The target was a UspA domain-containing protein from Liquorilactobacillus vini.

Target sequence: MMKENQPPQLLVCLSNSASNRQTLRLAADLAAGRQAKLSGIYISQSSTLVNDPGLLANFRLAEDLGMKITILYGTDRVHLLSEYAKQKKITTLIYERGYLKG

Starting nanobody, numbered sequentially along the chain: QVQLVESGGGLVQAGGSLRLACIASGRTEGLGLMAWFRQAPGKEREFVAAITLIIGRTYYGESVKGRFTISRDNAKNTVYLQMNRLKPEDTAVYFCAADREFGGSYRSDSEYDFWGQGTQVTVSS

Predicted structure:
Amino acid sequence: MMKENQPPQLLVCLSNSASNRQTLRLAADLAAGRQAKLSGIYISQSSTLVNDPGLLANFRLAEDLGMKITILYGTDRVHLLSEYAKQKKITTLIYERGYLKG
Amino acid sequence: QVQLVESGGGLVQAGGSLRLACIASGRTEGLGLMAWFRQAPGKEREFVAAITLIIGRTYYGESVKGRFTISRDNAKNTVYLQMNRLKPEDTAVYFCAADREFGGSYRSDSEYDFWGQGTQVTVSS
């Protein structure tokens, strides 16, 4: 999706990867520079969240950065993300390399 | 889609303790935040406490900090409010509230999509 000149809504994807911290910080810097709203999303393929210290640390970082965070459950990450982004009228999606590979 | 049921309210003497429970049912997957609010007759609804269900961070209103403790049992979809050293000004209907998102302002009742019907707490002098 092409970014508008006045992007109102940024969405960053959370994961348990080591690189997700850098992605979250980059998203926060970008949102601040654009005076945009920033939210986060995590898509769990398990019906419950596993006790993953890396994932929990990334959730805490996202909350510290001021994000409102949504968790969705399902196996089709790309579909869930696409539908959520359409529903929330997200103009910019932020994720690390490899996040969308299926 | 989510129902919240409070329990544990009642009459207690000042200085006493009471424990409220809120059980969530229905489509509870994805709940990220639960909270307690209270409303005394003739007053606005007041934030009491909140807990982020995923990471376990807790937040308290100034009038209850140090006396009340919010906790969770995710296996039972239940949140508790332990109320110690109760005072007559704690007399109110206590409401459980919940939302699927977390982050942002936990103190505003507009942050919460789901509400219980409330349980009465009365603290006598």
């Amino acid at each position: 999706m092409m970014k508008e000149n006045q992007p109102p809504q940024l969405l960053v994807c959370l994961s348990n990867s080591a690189s997700n911290r850098q992605t979250l910080r980059l998203a926060a810097d970008l949102a601040a520079g654009r005076q945009a709203k920033l939210s986060g999303i995590y898509i769990s393929q398990s019906s419950t969240l596993v006790n993953d210290p890396g994932l929990l640390a990334n959730f805490r970082l996202a909350e510290d950065l001021g994000m409102k965070i949504t968790i969705l459950y399902g196996t089709d990450r790309v579909h869930l993300l696409s539908e959520y982004a359409k529903q929330k009228k997200i103009t910019t999606l932020i994720y690390e390399r490899g996040y969308l590979k299926g | 889609q989510v129902q919240l049921v409070e329990s544990g309210g009642g009459l207690v003497q000042a200085g006493g303790s009471l424990r409220l429970a809120c059980i969530a049912s229905g489509r509870t997957e994805g709940l990220g935040l639960m909270a307690w609010f209270r409303q005394a007759p003739g007053k606005e609804r007041e934030f009491v406490a909140a807990i982020t269900l995923i990471i376990g961070r807790t937040y308290y209103g100034e009038s209850v900090k140090g006396r009340f403790t919010i906790s969770r049992d995710n296996a039972k979809n239940t949140v508790y409010l332990q109320m110690n050293r109760l005072k007559p000004e704690d007399t109110a209907v206590y409401f459980c509230a919940a939302d699927r998102e977390f982050g942002g302002s936990y103190r505003s009742d507009s942050e919460y999509d789901f509400w219980g019907q409330g349980t009465q707490v009365t603290v006598s002098s």

All structures and binding effects described here are model predictions, and experiments might show otherwise.

The first mutant combined I55F and R57N in the nanobody's CDR2. In the starting design, the initial reference, Ile55 lay against Phe59 and Arg60 of a target helix, while Arg57 touched Arg60 and formed salt bridges with Glu63 and Asp64. The modelled interaction became much weaker, and no reliable binding arrangement emerged. Lost charge pairing, crowding by the larger ring, or both may have been responsible.

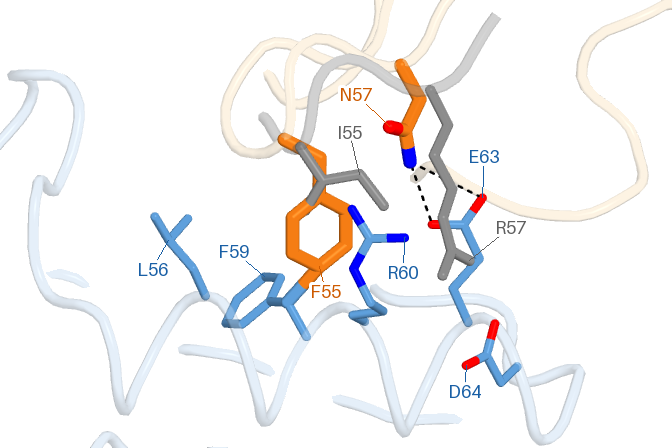
I55F and R57N near target Phe59, Arg60, Glu63 and Asp64, with old side chains gray, new ones orange and target residues blue. Here and below, any dashes link polar atoms that lie close in one sampled model; the text counts only contacts that most of the models share.

The next mutant carried T52N in CDR2 and D109E in CDR3. Thr52 only grazed target Glu63, and Asp109 had no lasting target contact. The predicted interaction strengthened, making this mutant the reference. Asn52 hydrogen-bonded to Glu63, while Glu109 remained unengaged. Nearby, binder Glu101 and Phe102 gained contacts with target Thr70 and Ile71, respectively. The longer amide plausibly reached the carboxylate better than threonine had, although neither mutation was tested alone.

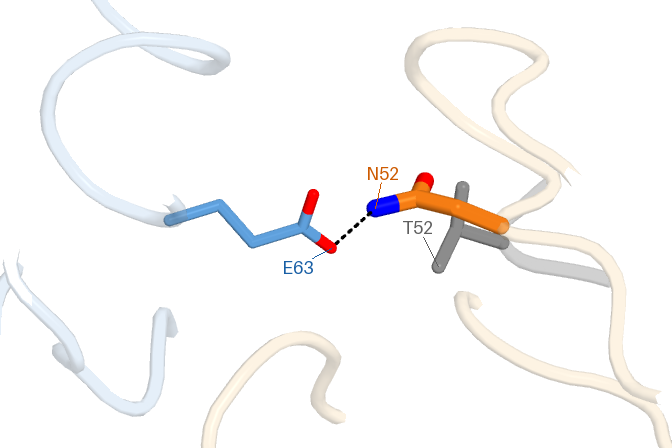
T52N beside target Glu63.

F102Y and G103S altered adjacent CDR3 residues. Phe102 rested against target Phe59, Ile69 and Ile71, and its backbone hydrogen-bonded to that of Ile69 in a target strand. Gly103 skimmed target Glu63, Met67 and Lys68. This pair greatly weakened the modelled interaction and left the binder's placement uncertain. A hydroxyl may have been unwelcome in the hydrophobic patch, or position 103 may have lacked room for a side chain.

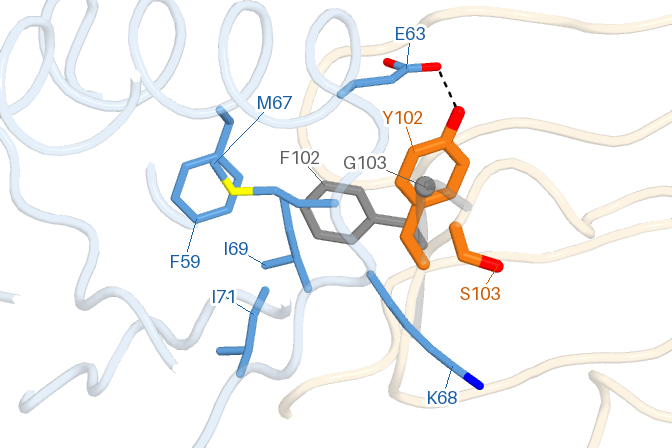
F102Y and G103S with target Phe59, Glu63, Met67, Lys68, Ile69 and Ile71.

I54F and I55W introduced aromatic rings into CDR2. Ile54 had contacted target Leu49, Phe59 and Ile71, and Ile55 had contacted Phe59 and Arg60. The computed interaction was much weaker. Phe54 lost Phe59, Trp55 exchanged Arg60 for target Leu56, and binder Arg57 no longer lay against Arg60. A new salt bridge from binder Asp99 to target Lys68 did not compensate. The bulkier pair probably disturbed the loop's fit against the helix.

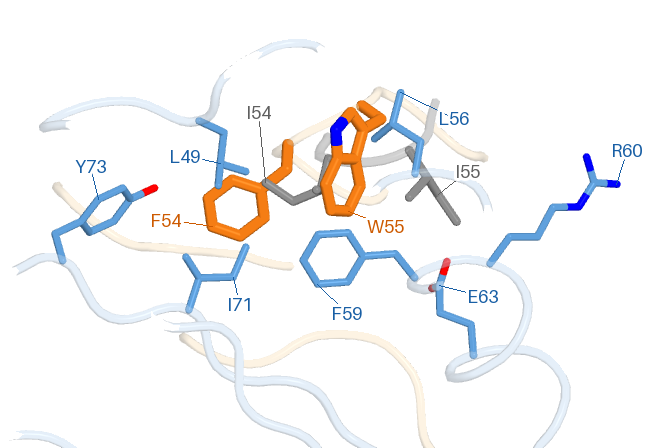
I54F and I55W with target Leu49, Leu56, Phe59, Arg60 and Ile71.

The same isoleucines, which together covered target Leu49, Phe59, Arg60 and Ile71, were then replaced through I54Y and I55T. The modelled interaction weakened. Tyr54 kept its predecessor's contacts and hydrogen-bonded to target Tyr73, while Thr55 added Leu56 and a backbone hydrogen bond with Arg60. The contacts did not explain the decline, though polar groups may have suited this largely hydrophobic surface less well.

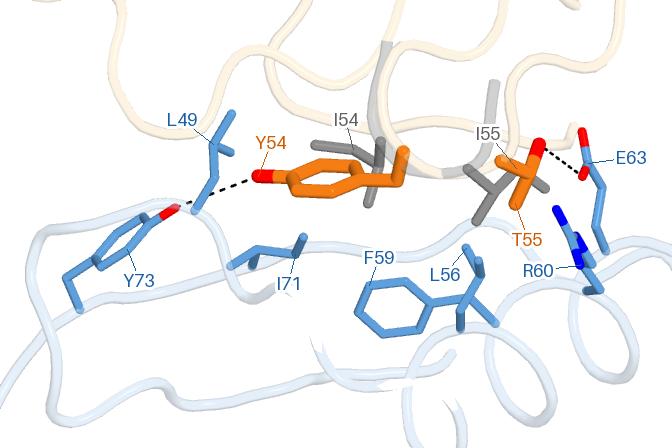
I54Y and I55T with target Leu49, Leu56, Phe59, Arg60, Ile71 and Tyr73.

Another mutant paired D99S with F102L in CDR3. Asp99 had marginal contact with target Lys68, and Phe102 bridged the helix at Phe59 and the strand at Ile69 and Ile71. A large weakening of the predicted interaction followed. Ser99 made no lasting contact. Leu102 retained Phe59 and the backbone bond to Ile69 but lost its packing against both isoleucines. Binder Ile54 and Arg57 also lost packing, while Glu29 and Asn74 reached target Tyr73 and Leu49, respectively. Leucine may have been too small to span the patch, letting the binder shift.

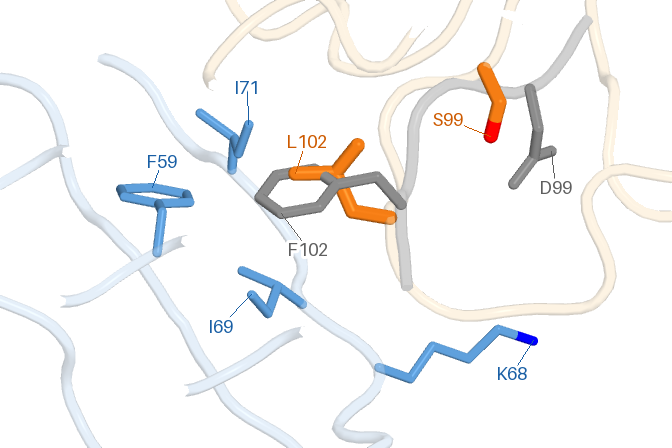
F102L and D99S with target Phe59, Lys68, Ile69 and Ile71.

I55F and F102T changed both loops where they met target Phe59, with Ile55 also touching Arg60 and Phe102 also touching Ile69 and Ile71. The modelled interaction was far weaker, with no dependable geometry for the complex. Extra bulk on one side of Phe59 and a small polar residue on the other could each have spoiled the fit.

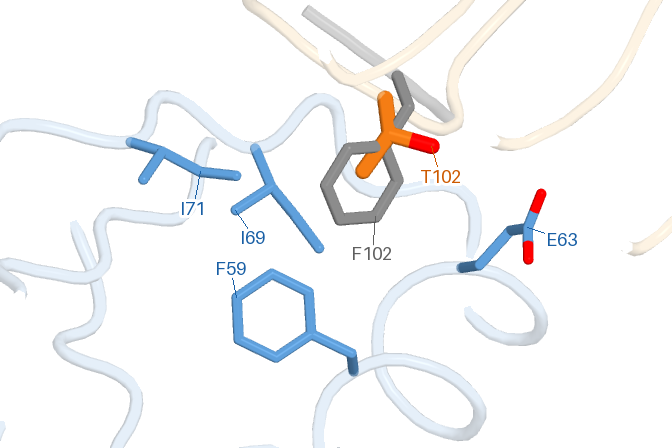
F102T with target Phe59, Glu63, Ile69 and Ile71.

E101D and F102I shortened neighbouring CDR3 side chains. Glu101 ran along target Lys68, Ile69 and Thr70, with a salt bridge to the lysine and a hydrogen bond to the threonine, while Phe102 covered Phe59, Ile69 and Ile71. The computed interaction weakened sharply. Asp101 kept both polar bonds but lost Ile69. Ile102 kept its packing and backbone bond with Ile69 but reached neither Phe59 nor Ile71. Reduced hydrophobic coverage was the likelier cause, since the polar links survived.

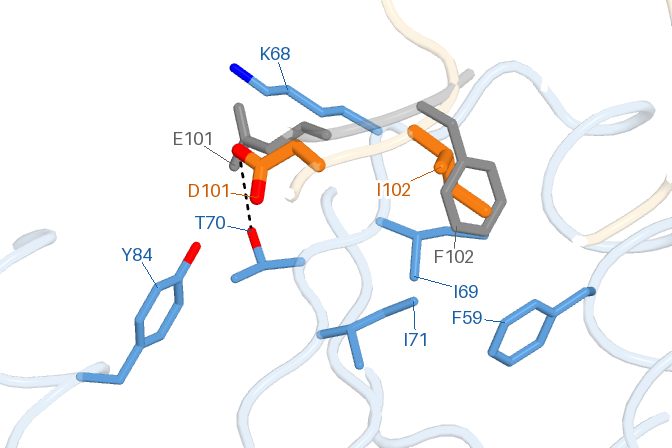
E101D and F102I with target Phe59, Lys68, Ile69, Thr70 and Ile71.

D99R and E101T removed acidic CDR3 residues near target Lys68. Asp99 had only brushed that lysine, whereas Glu101 formed a salt bridge with it, contacted Ile69 and hydrogen-bonded to Thr70. The modelled interaction grew stronger, and both mutations entered the reference. Thr101 still lay along Lys68, Ile69 and Thr70 without either polar bond, and Arg99 put a positive charge close to Lys68. These contacts did not account for the gain. Threonine's β-branched side chain might have favored an extended backbone beside the strand, but the salt bridge was evidently dispensable in this pairing.

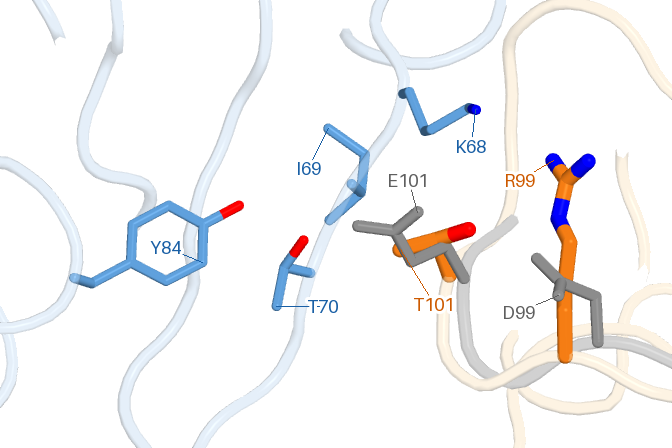
E101T and D99R with target Lys68, Ile69 and Thr70.

G30S in CDR1 was combined with G104P in CDR3. Gly30 lightly touched target Tyr73, and Gly104 formed a backbone hydrogen bond with Met67. The result was a weaker predicted interaction. Ser30 remained peripheral, and Pro104 contacted target Gly66 without the bond to Met67. Binder Phe102 lost target Ile71, although the like-charge approach of Arg99 to Lys68 also disappeared. Proline has no backbone NH and restricts the loop, which may have displaced Phe102 in this mutant.

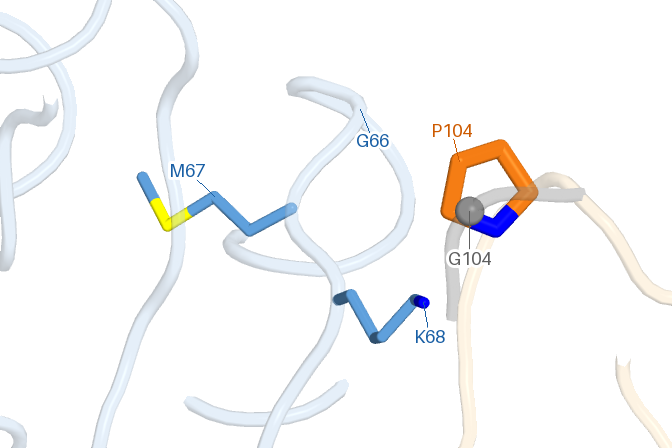
G104P with target Gly66, Met67 and Lys68.

I55W and G103K enlarged a residue in each of CDR2 and CDR3. Ile55 sat against target Phe59 and Arg60, and Gly103 passed near Glu63, Met67 and Lys68. The modelled interaction fell off steeply, and the binder found no well-defined position. Either side chain could have caused crowding, and the new lysine might also have been repelled by target Lys68.

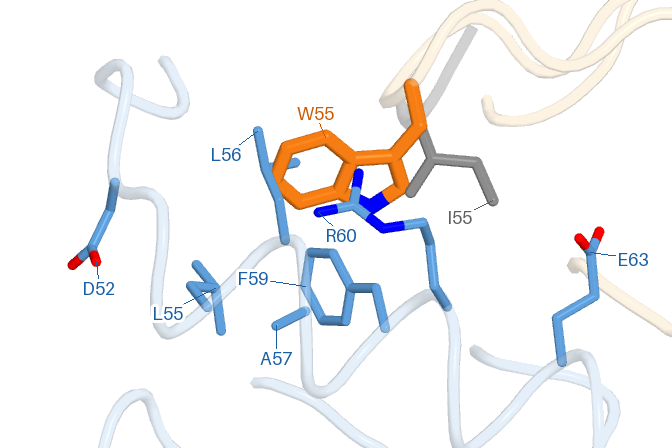
I55W laid onto the reference pose, with target Leu56, Phe59, Arg60 and Glu63.

F102D and G104Q replaced the CDR3 residues whose backbones bonded to target Ile69 and Met67, respectively, with the Phe102 ring also covering Phe59 and Ile71. The computed interaction became far weaker, and the complex could not be modelled with confidence. Placing a carboxylate on a hydrophobic patch was probably costly, and losing glycine's flexibility may have contributed.

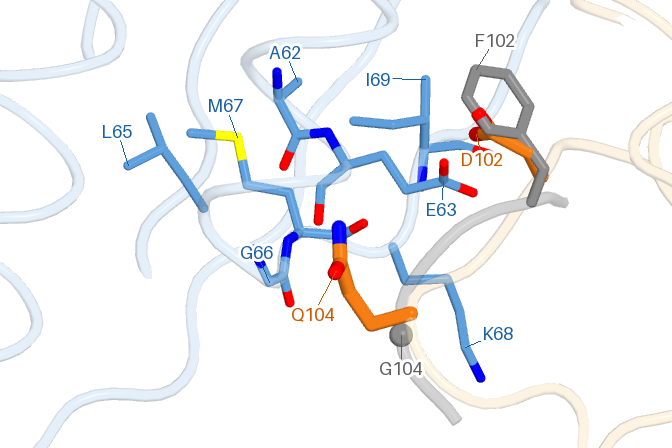
F102D and G104Q laid onto the reference pose, with target Glu63, Met67, Lys68 and Ile69.

G32N and L33A changed CDR1 residues that had no persistent target contact. A stronger modelled interaction resulted, and this mutant became the reference. Asn32 only grazed target Ile71, and Ala33 stayed out of contact. Elsewhere, binder Tyr106 settled against target Glu63 and hydrogen-bonded to it, Arg99 was no longer close to Lys68, and Ile54 lost Ile71. The benefit was probably indirect, arising from adjustment of the neighbouring loops.

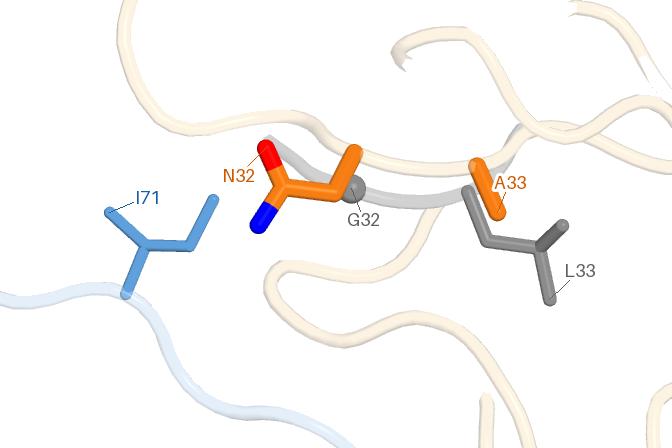
G32N and L33A near target Ile71.

T101D and G104P were then applied together. In the reference, Thr101 contacted target Lys68 and Ile69, and Gly104 bonded to the Met67 backbone. The predicted interaction was essentially unchanged, so the reference was retained. Asp101 touched only Lys68, while Pro104 lay against Gly66, Met67 and Lys68. Binder Ile54 regained target Ile71, Arg99 again approached Lys68, and Arg57 lost a hydrogen bond to the Arg60 backbone. Broader packing by proline may have offset the missing bond to Met67 here.

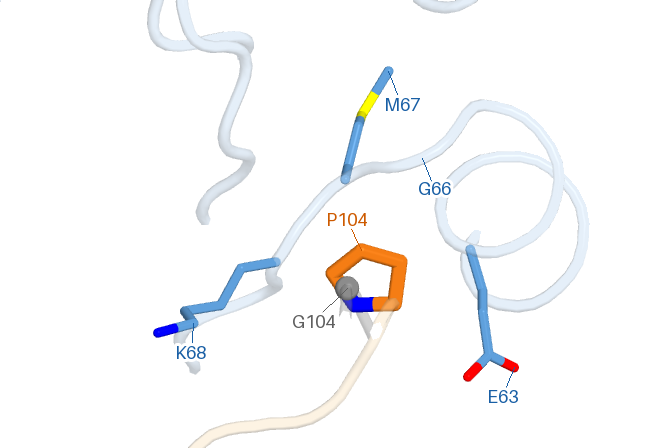
G104P with target Glu63, Gly66, Met67 and Lys68.

F102R and G104D introduced opposite charges into CDR3, where Phe102 had covered target Phe59, Ile69 and Ile71 and Gly104 had paired with the Met67 backbone. The modelled interaction weakened greatly, leaving no credible arrangement of the complex. Arginine, although large, was presumably a poor substitute for a nonpolar ring, and the effect of Asp104 could not be separated.

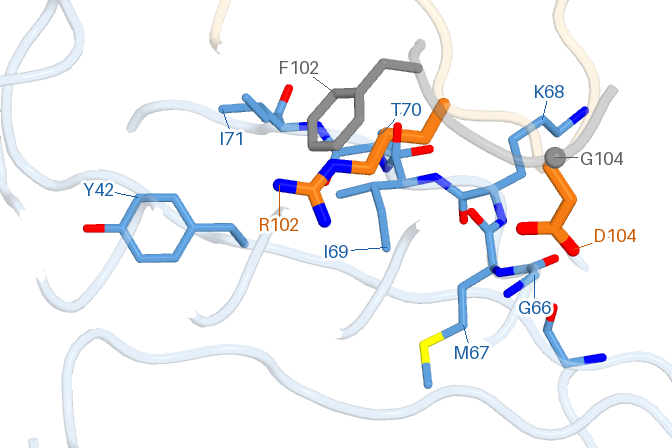
F102R and G104D laid onto the reference pose, with target Met67, Lys68, Ile69 and Ile71.

N32D in CDR1 was paired with T101S in CDR3. Asn32 had slight contact with target Ile71, and Thr101 rested on Lys68 and Ile69. The computed interaction turned out much weaker. Asp32 still skimmed Ile71, Ser101 made no sustained contact, and binder Ile55 newly touched target Glu63. Losing the threonine methyl may have loosened CDR3 from the strand, though a charge beside hydrophobic Ile71 could also have been unfavorable.

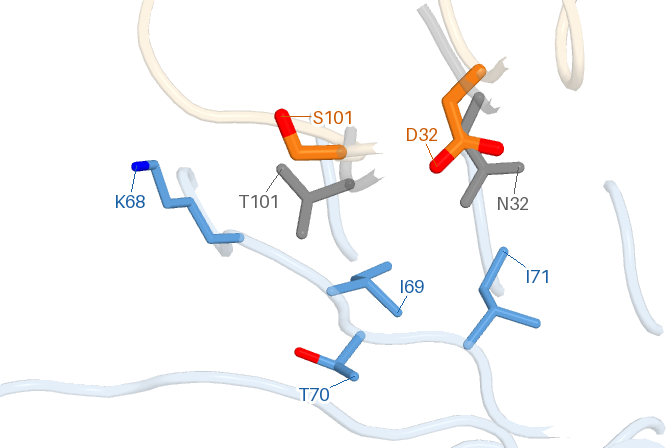
T101S and N32D with target Lys68, Ile69, Thr70 and Ile71.

The best design carried G32N, L33A, T52N, D99R, E101T and D109E. Its modelled interaction was much stronger than that of the starting nanobody, and its interface was predicted with confidence.

Final sequence: QVQLVESGGGLVQAGGSLRLACIASGRTEGLNAMAWFRQAPGKEREFVAAINLIIGRTYYGESVKGRFTISRDNAKNTVYLQMNRLKPEDTAVYFCAARRTFGGSYRSESEYDFWGQGTQVTVSS

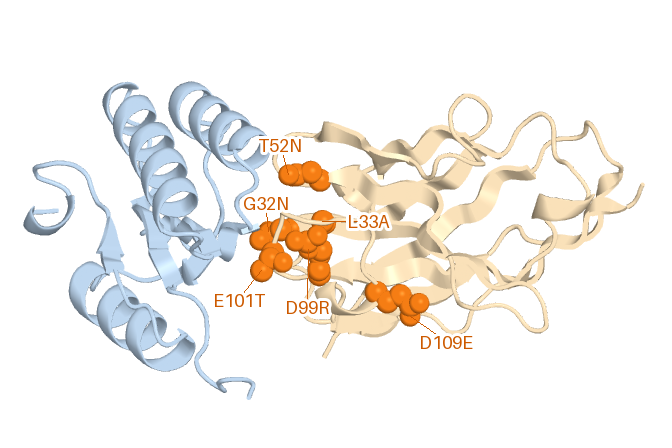
The final complex, with the target pale blue, the binder pale orange and side chains that differ from the start as orange spheres.

Overall, the predictions favored a binder that covered the hydrophobic patch between the target's helix and strand. Binder Phe102 spanned target Phe59, Ile69 and Ile71, while the compact, nonpolar Ile54 and Ile55 covered Leu49, Phe59 and Arg60. The helix's acidic residues were best met by a positive side chain and hydrogen-bond donors: binder Arg57 paired with target Glu63 and Asp64, and binder Asn52, Tyr59 and Tyr106 offered donors to Glu63. Along the strand and the loop before it, the favored design made backbone bonds from Phe102 and Gly104 to target Ile69 and Met67. Target Lys68 paired with binder Glu111, and position 101 needed no charge, with threonine resting against Lys68 and Ile69.

The predictions argued against replacing binder Phe102, whether with aliphatic, hydroxyl-bearing or charged residues. They also disfavored aromatic bulk at 54 and 55, side chains at 103, and serine at 101 together with aspartate at 32. Proline at 104 brought no gain. Because every mutant carried two mutations, these preferences remained inferences from pairs.